# Mutating a minibinder against the NUDIX enzyme YjhB

A loop glutamate stands out at this site, because in the starting model it meets a histidine, a lysine and hydrophobic side chains along one binder helix. It belongs to the target, ADP-ribose pyrophosphatase YjhB, a NUDIX family protein from Oscillospiraceae. The binder has 63 residues. All structures and binding outcomes here are computed, not measured.

Target sequence: MAQEKRILGAAVSIICGDDGRILLVKRCDCGKWGIPGGLMEYGETLEQTAVREAKEETGLDIAVDALCGVYSGFISRSTGNQPITASFIAHITGGELFCDHIETDELAWFGRDELPEIYSEQHKAMLHDFFDGARGVWR

Starting binder: MLPEIMRRHLLRKLNRAIRQFAPELPEVELDELTPADIRAAALFRDEDGDGKIEEVQEYLRRR

A model of the two together, with the target as the first chain:
């Protein structure tokens, strides 16, 4: 039976450090990097999703400062799902970095000219928009 | 032992996989989460991945 296609809500957070670098997470499954985030749970706002996922994946408490953009043109090849993803710009309010070594192999800070290999074209677009100073874009 | 926040994270992923691939199974509660469940949940990626989705589906068929 063909897998049922689903449209899902999602949020990521571009967590900014003091020097303009951002926090990325290295995936255990492919060794490539991405923006912390994930799928909405029923009853959450997109902001709540971003904050929860940041805590789960990085150990950090964050506050959202702005919406960088909304991205809806990606369909997962593995699941067939199509997320509508909000990319937020955020700063740290607490917590301590935690790497689980089950899903995330490394956490690290990167500037525009230091970006590592990113696993997703959608995340590449989000990072490009962020470093160009974008607010409120849609893709 | 994994921190509770990570166990809850993996539990959510497992239950998403159940809803998508094996909806006849009951959803799992936190106190029912086994080490095998944790390993399977870690393989389930809603985004592009390395193709491990078949392993998750097989695990759910046996569960």
């Amino acid at each position: 039976m063909a897998q049922e296609k689903r449209i899902l809500g999602a949020a990521v957070s571009i967590i900014c450090g003091d020097d303009g670098r951002i926090l990325l997470v290295k995936r255990c499954d492919c060794g490539k990097w991405g923006i912390p985030g994930g799928l909405m749970e029923y009853g959450e706002t997109l902001e709540q999703t971003a904050v929860r996922e940041a805590k789960e994946e990085t150990g950090l408490d964050i506050a959202v400062d702005a919406l960088c953009g909304v991205y809806s043109g990606f369909i997962s090849r593995s699941t067939g799902n199509q997320p509508i993803t909000a990319s937020f710009i955020a700063h740290i309010t607490g917590g301590e970095l935690f790497c689980d070594h089950i899903e995330t192999d490394e956490l690290a800070w990167f500037g525009r000219d230091e970006l590592p290999e990113i696993y997703s074209e959608q995340h590449k677009a989000m990072l490009h928009d962020f470093f160009d100073g974008a607010r409120g874009v849609w893709r | 032992m994994l921190p509770e926040i990570m166990r809850r994270h993996l539990l959510r992923k497992l239950n998403r996989a159940i809803r998508q691939f094996a909806p006849e199974l009951p959803e799992v509660e936190l106190d029912e989460l086994t080490p095998a469940d944790i390993r399977a949940a870690a393989l389930f990626r809603d985004e592009d991945g390395d193709g491990k989705i078949e392993e998750v589906q097989e695990y759910l068929r046996r569960r």

The binder's first helix runs along the target's acidic Glu41, Glu56 and Glu103, while a binder loop reaches toward target Arg27, Leu39 and Tyr119. Each step is compared with the current lead, the best design up to that point.

## Step 1: Q20Y/K52P

The predicted effect of Q20Y/K52P on affinity is beneficial. In the first helix, Gln20 hydrogen-bonds to target Asn81 and the Thr79 backbone, whereas Tyr20 lies against target Arg6. Binder loop position 52 goes from no steady contact to grazing target Asp29. Aromatic packing or a stiffer loop could explain the gain, and both mutations are carried forward.

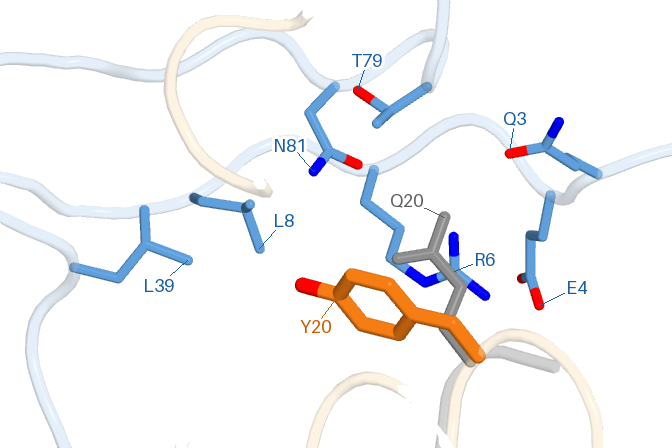
Q20Y, with the old side chain gray, the new one orange, and target residues including Arg6, Thr79 and Asn81 blue. These views use one predicted model apiece and draw its polar contacts as dashes; the description keeps to bonds found in a majority of the models.

## Step 2: R45F/D48E

The short version for R45F/D48E: no change is predicted. Binder Arg45 has a salt bridge to target Asp29 but sits near the like-charged target Arg27. Phenylalanine gives up both and only brushes target Thr79. Glu48 trades target Tyr119 for Phe74 and Ser120. The losses and gains may cancel, and the current lead stays.

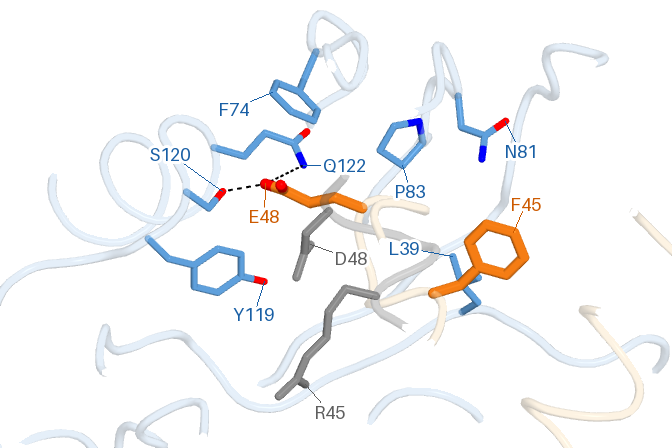
R45F/D48E, shown with target Phe74, Tyr119 and Ser120.

## Step 3: I5H/H9Q

As far as binding the target goes, I5H/H9Q is predicted to be strongly detrimental. In the current lead, Ile5 rests on target Lys55 and Glu56, and binder His9 hydrogen-bonds to target Glu56 and Glu103. The mutant cannot be placed reliably, so its contacts are unknown. This end of the helix may be an anchor, though neither mutation is isolated.

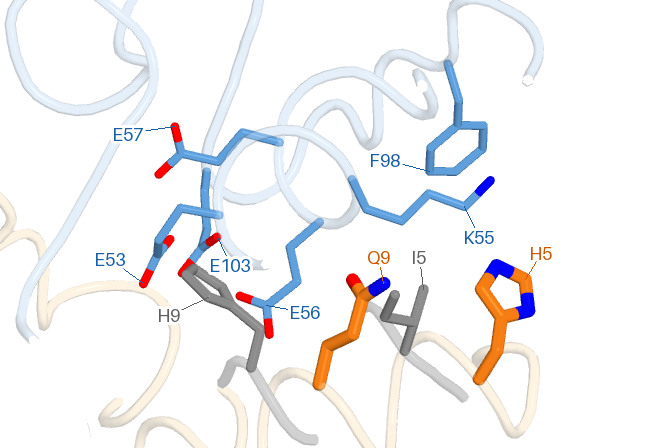
I5H/H9Q, shown with target Lys55, Glu56 and Glu103.

## Step 4: L43S/P52A

The expected effect of L43S/P52A on affinity is detrimental. Leu43, in the binder's second helix, and Pro52, in its loop, each graze target Asp29, and neither replacement keeps a steady contact. Binder Asp46 also loses its backbone hydrogen bond to target Asn81. With such light direct contacts, the original residues may matter more for shaping the loop.

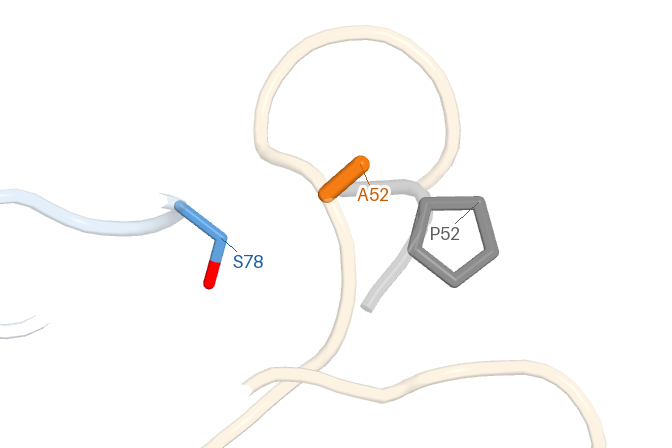
P52A near target Ser78, with the old binder overlaid on the new pose.

## Step 5: F21Y/A41D

The short version for F21Y/A41D: worse predicted binding. Binder Tyr21, like the phenylalanine before it, only skims the target. In the second helix, Asp41 presses against target Ile102 and Glu103, where alanine hardly reaches the glutamate. Repulsion between neighboring carboxylates is a plausible cost, and binder Ala42 also loses its packing on target Ile102.

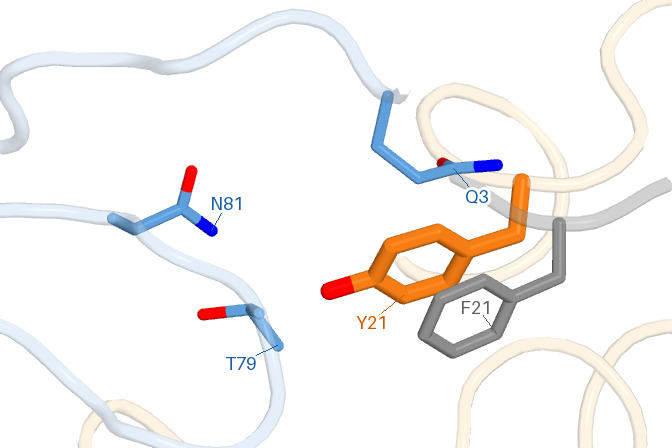
F21Y beside target Gln3, Thr79 and Asn81.

## Step 6: L10F/R45Y

For binding the target, L10F/R45Y is modelled as beneficial. Binder Leu10 contacts target Glu103, and the larger phenylalanine reaches target Ile102 as well. Tyr45 gives up arginine's salt bridge but lies against target Arg27 and Asp29 without a repelling positive charge. Added hydrophobic contact and relief of repulsion may both help. Both mutations join the current lead.

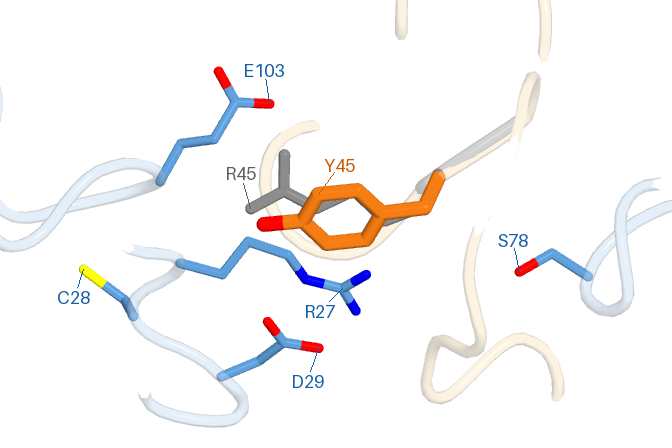
R45Y among target Arg27, Asp29, Ser78 and Glu103.

## Step 7: K13R/I53N

The predicted effect of K13R/I53N on affinity is strongly detrimental. Binder Arg13 keeps lysine's salt bridge to target Glu103, and Asn53 keeps isoleucine's contact with target Ser78, so the direct contacts do not explain the drop. The binder loop may shift, since its Gly49 loses a backbone hydrogen bond to target Ser78 and its Asp50 stops packing against target Arg77.

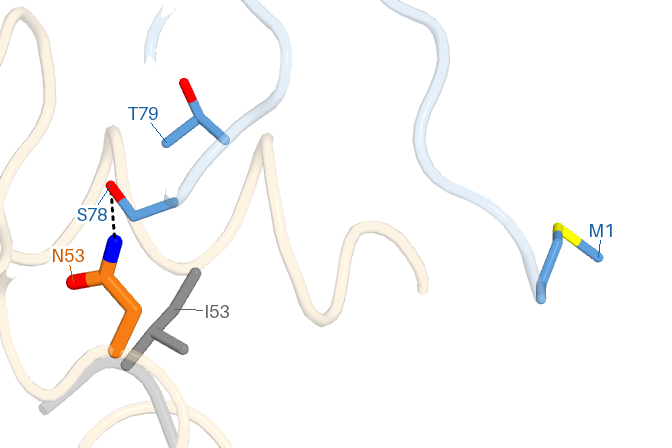
I53N near target Met1, Ser78 and Thr79.

## Step 8: P3F/D50Y

The short version for P3F/D50Y: binding is expected to worsen. Near the binder's N-terminus, Pro3 sits on target Phe98, while Phe3 finds no steady partner. Binder Tyr50 adds packing against target Phe74, Tyr119 and Ser120 but forfeits aspartate's salt bridge to target Arg77. The extra aromatic surface apparently fails to repay those losses.

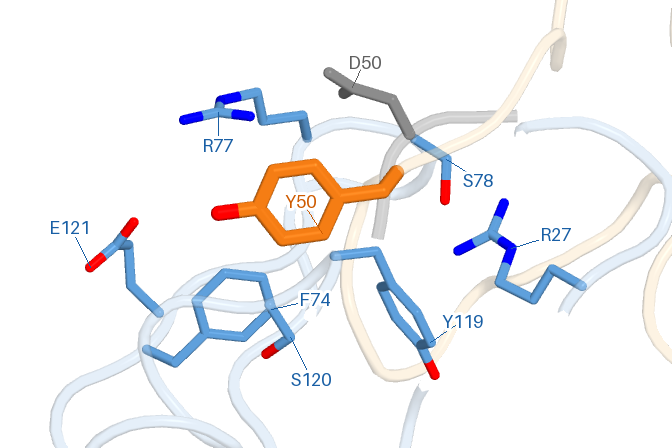
D50Y among target Phe74, Arg77, Tyr119 and Ser120.

## Step 9: A42L/I53A

As far as binding goes, A42L/I53A is expected to be very detrimental. Binder Ala42 fits against target Ile102 and Glu103. Leucine keeps only the glutamate, and binder Ile38 also loses Ile102, which suggests that bulk pushes the second helix away. Ala53 drops the contact with target Ser78, so its share of the loss remains open.

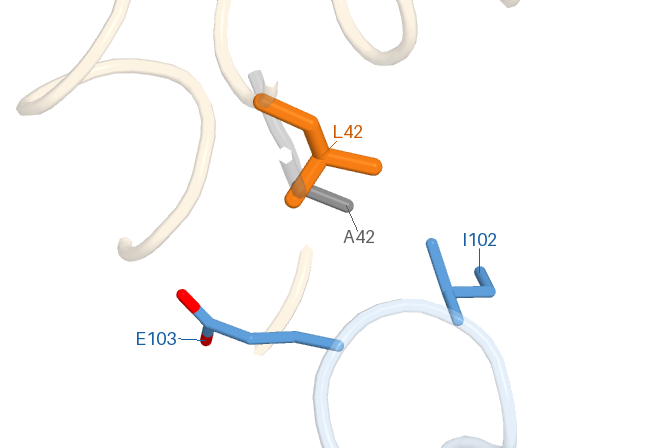
A42L facing target Ile102 and Glu103.

## Step 10: F10L/L43A

The computed effect of F10L/L43A on affinity is detrimental. Back at leucine, binder position 10 loses target Ile102 and scarcely reaches Glu103, while binder Met6 slips off target Glu56 and Phe98. This fits a useful role for Phe10. However, Ala43 loses a light touch on target Asp29, and Leu43 is also replaced in the unfavorable step 4.

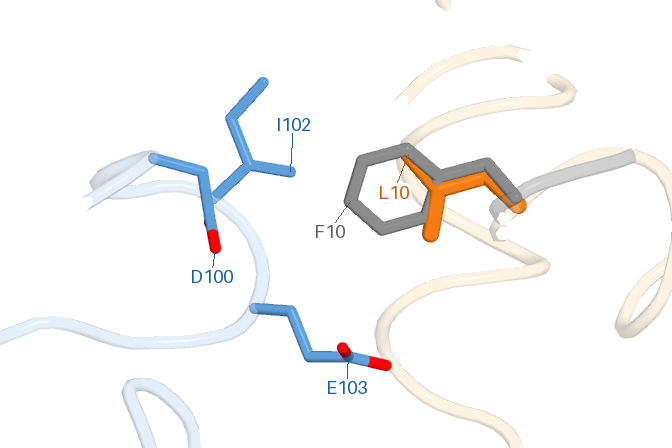
F10L beside target Asp100, Ile102 and Glu103.

## Step 11: K13A/A42G

The short version for K13A/A42G: binding is predicted to weaken. Binder Ala13 cannot make lysine's salt bridge to target Glu103, and Gly42 keeps only a trace of alanine's packing on target Ile102 and Glu103. Glycine also tends to destabilize helices. Either mutation could loosen the modelled hold on this target loop.

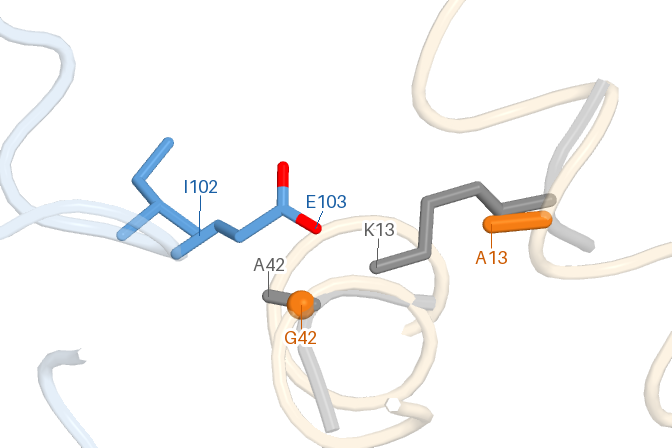
K13A/A42G, shown with target Ile102 and Glu103.

## Step 12: F10M/R12Q

For binding the target, F10M/R12Q is predicted to be highly detrimental. Binder Met10 retains target Glu103 but misses Ile102. Gln12 still lies against target Glu41 but lacks arginine's salt bridge to target Glu56. Removing the positive charge near target Arg52 does not appear to make up for the combined loss.

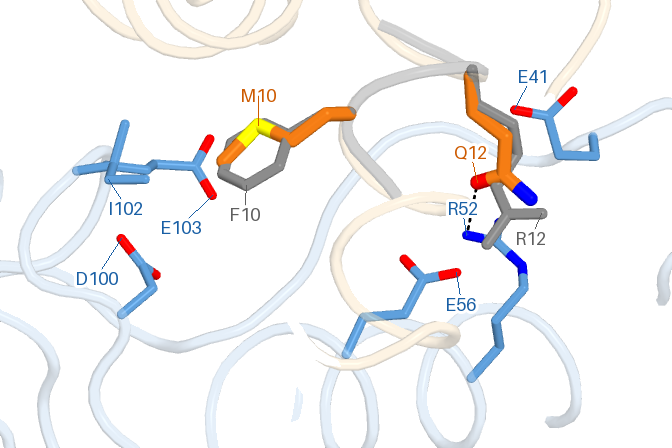
F10M/R12Q, shown with target Glu41, Arg52, Glu56, Ile102 and Glu103.

## Step 13: I5V/D46N

No effect on affinity is expected from I5V/D46N. The shorter binder Val5 keeps target Glu56 and loses Lys55. In the loop, Asn46 preserves aspartate's packing on target Leu39 and adds hydrogen bonds to target Thr79 and Asn81. New hydrogen bonds often just replace bonds to water, which may apply here. Neither mutation is kept.

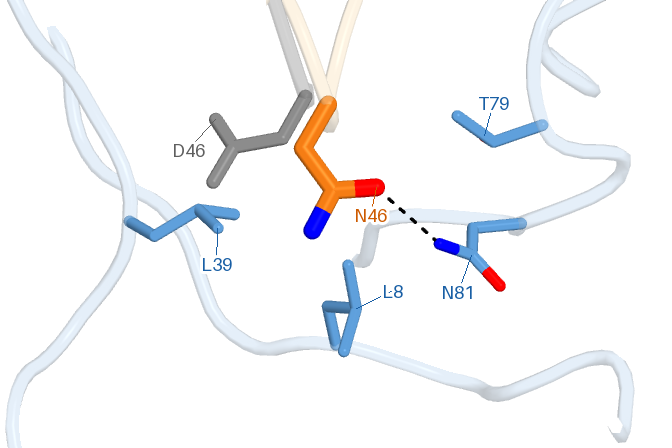
D46N near target Leu39, Thr79 and Asn81.

## Step 14: I5M/Q57L

The short version for I5M/Q57L: no change is expected. Binder Met5 covers target Lys55 and Glu56 as isoleucine does, and position 57, in the third helix, has no steady target contact before or after. Binder Tyr20 exchanges its hydrogen bond to target Asn81 for a backbone one to target Arg6. These look like even trades, and the current lead stands.

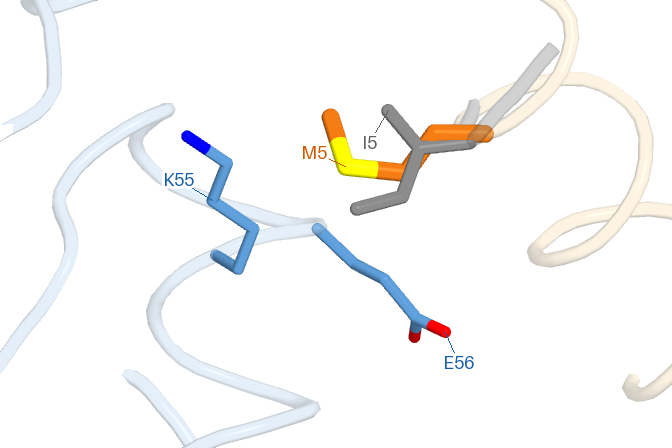
I5M against target Lys55 and Glu56.

## Step 15: R12D/Y45Q

As far as binding goes, R12D/Y45Q is modelled as severely detrimental. Binder Asp12 replaces the salt bridge to target Glu56 with a negative charge close to both Glu56 and Glu41. Gln45 keeps target Arg27 but loses Asp29 and Ser78. The charge reversal is the likelier cause, consistent with step 12, although neither step changes Arg12 alone.

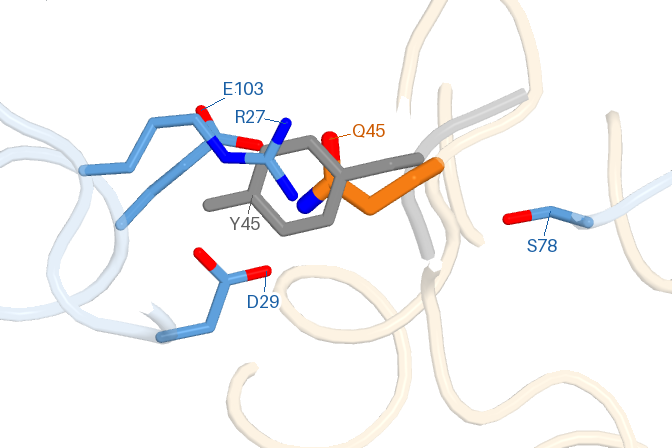
Y45Q among target Arg27, Asp29, Ser78 and Glu103.

## Step 16: I53S/Q57L

The predicted effect of I53S/Q57L on affinity is beneficial. Ser53 gives up isoleucine's packing on target Ser78, and neither new side chain holds a steady contact. Elsewhere, binder Tyr20 leaves target Thr79 and Asn81, gaining contacts with target Arg6 and Leu8, while binder Phe21 picks up Thr79. Much of this also happens in the neutral step 14, so the contacts do not fully explain the gain. Both mutations are carried forward.

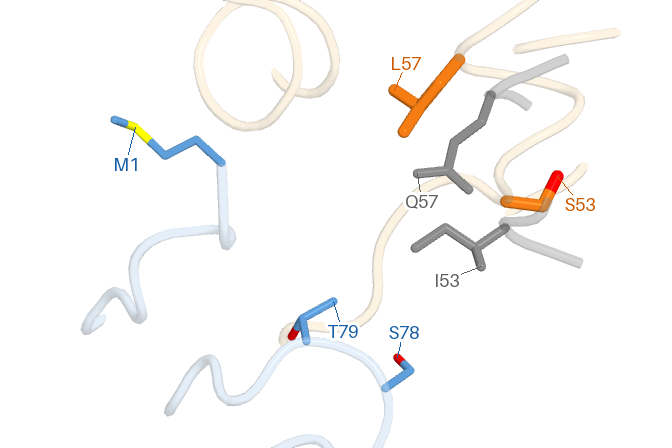
I53S/Q57L, shown with target Met1, Ser78 and Thr79.

## Step 17: I5Y/F21Y

The short version for I5Y/F21Y: predicted binding stays about the same. Binder Tyr5 keeps target Lys55 and Glu56 and extends to Gly59. Tyr21 swaps packing on target Thr79 for a hydrogen bond to target Asn81. Binder Phe10 loses target Ile102, perhaps offsetting any gain, and the current lead is unchanged.

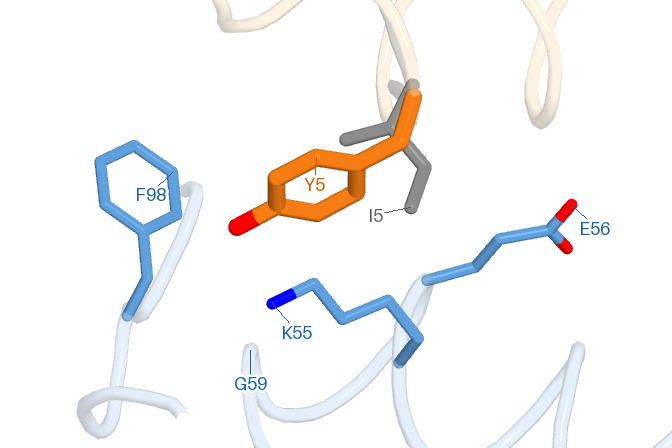
I5Y near target Lys55, Glu56, Gly59 and Phe98.

## Step 18: R19Q/D46E

For binding the target, R19Q/D46E is expected to be strongly detrimental. Binder Arg19 only brushes target Arg6 and Glu41, and glutamine loses even that. Glu46 stays on target Leu39 and adds hydrogen bonds to target Ser76 and Asn81. However, binder Glu47 loses its bond to target His123, and Tyr20 loses its backbone bond to target Arg6 and its packing on Leu8. These knock-on changes, or less positive charge near an acidic surface, could be responsible.

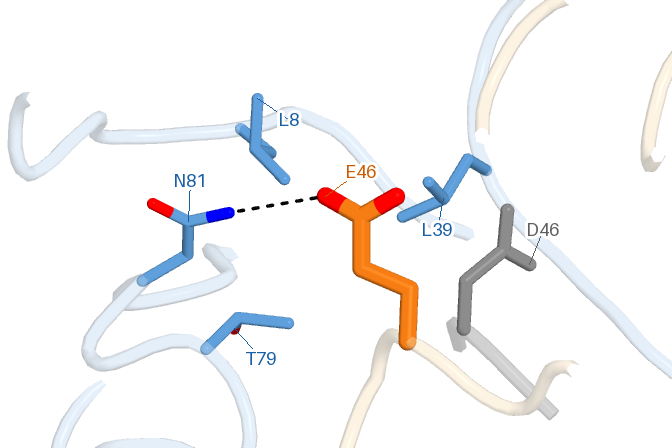
D46E near target Leu8, Leu39, Thr79 and Asn81.

## Step 19: I5Y/E24D

The computed effect of I5Y/E24D on affinity is detrimental. Binder Tyr5 covers target Lys55 and Glu56 like isoleucine, and Phe10 again loses target Ile102. Binder loop position 24 has no steady contact in either form. Since the neutral step 17 shares that loss, the contacts leave the difference unexplained.

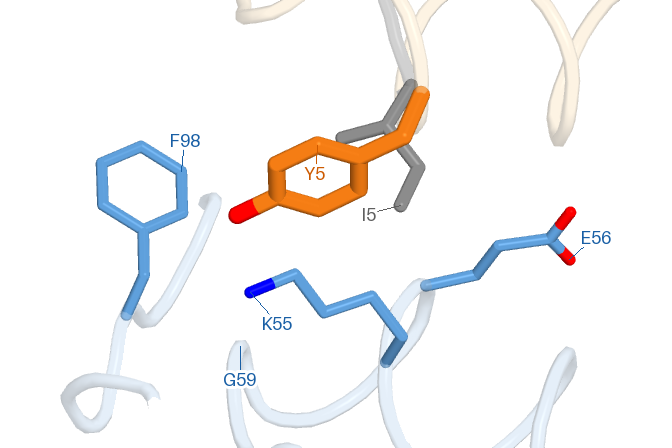
I5Y, shown with target Lys55, Glu56, Gly59 and Phe98.

## The final design

The best design comes from step 16 and carries L10F/Q20Y/R45Y/K52P/I53S/Q57L. It is predicted to bind far better than the start, and its interface is modelled with confidence.

Final binder: MLPEIMRRHFLRKLNRAIRYFAPELPEVELDELTPADIRAAALFYDEDGDGPSEEVLEYLRRR

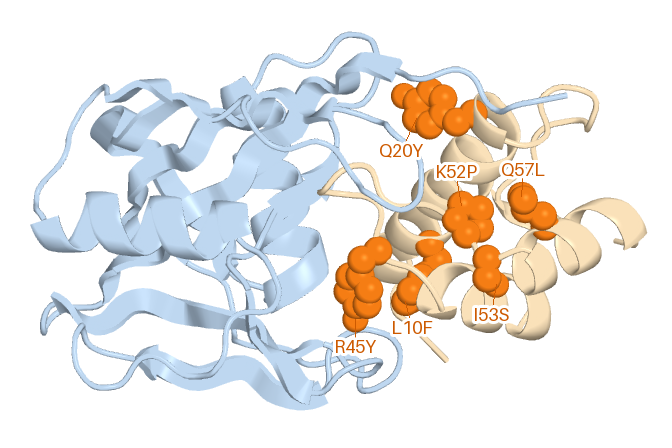
The final complex, with the target pale blue, the binder pale orange and side chains that differ from the start as orange spheres.

## What this target wants from a binder

The predictions favor a first helix that answers the target's glutamates with positive charges and hydrogen bonds. Binder His9 spans target Glu56 and Glu103, while binder Arg12, Lys13 and Arg16 pair with target Glu56, Glu103 and Glu41, respectively. Around target Ile102, they favor an aromatic Phe10 and a small Ala42 on the binder, backed by Ile38. Binder position 5 tolerates valine or methionine, with mixed results for tyrosine.

Elsewhere, the favored binder has Tyr20 against target Arg6 and Leu8, and an uncharged Tyr45 against target Arg27 and Asp29. Its acidic loop, from Asp46 to Asp50, lies on target Leu39 and Phe74 and hydrogen-bonds to nearby polar residues. Binder Leu43, Pro52, Ser53 and Leu57 may contribute indirectly.

Because the mutations come in pairs, each single-residue preference is an inference. With that limit, the predictions argue against acids at binder positions 12 and 41, resizing Ala42, replacing His9 or Phe10, and giving up the salt bridges to the target's glutamates.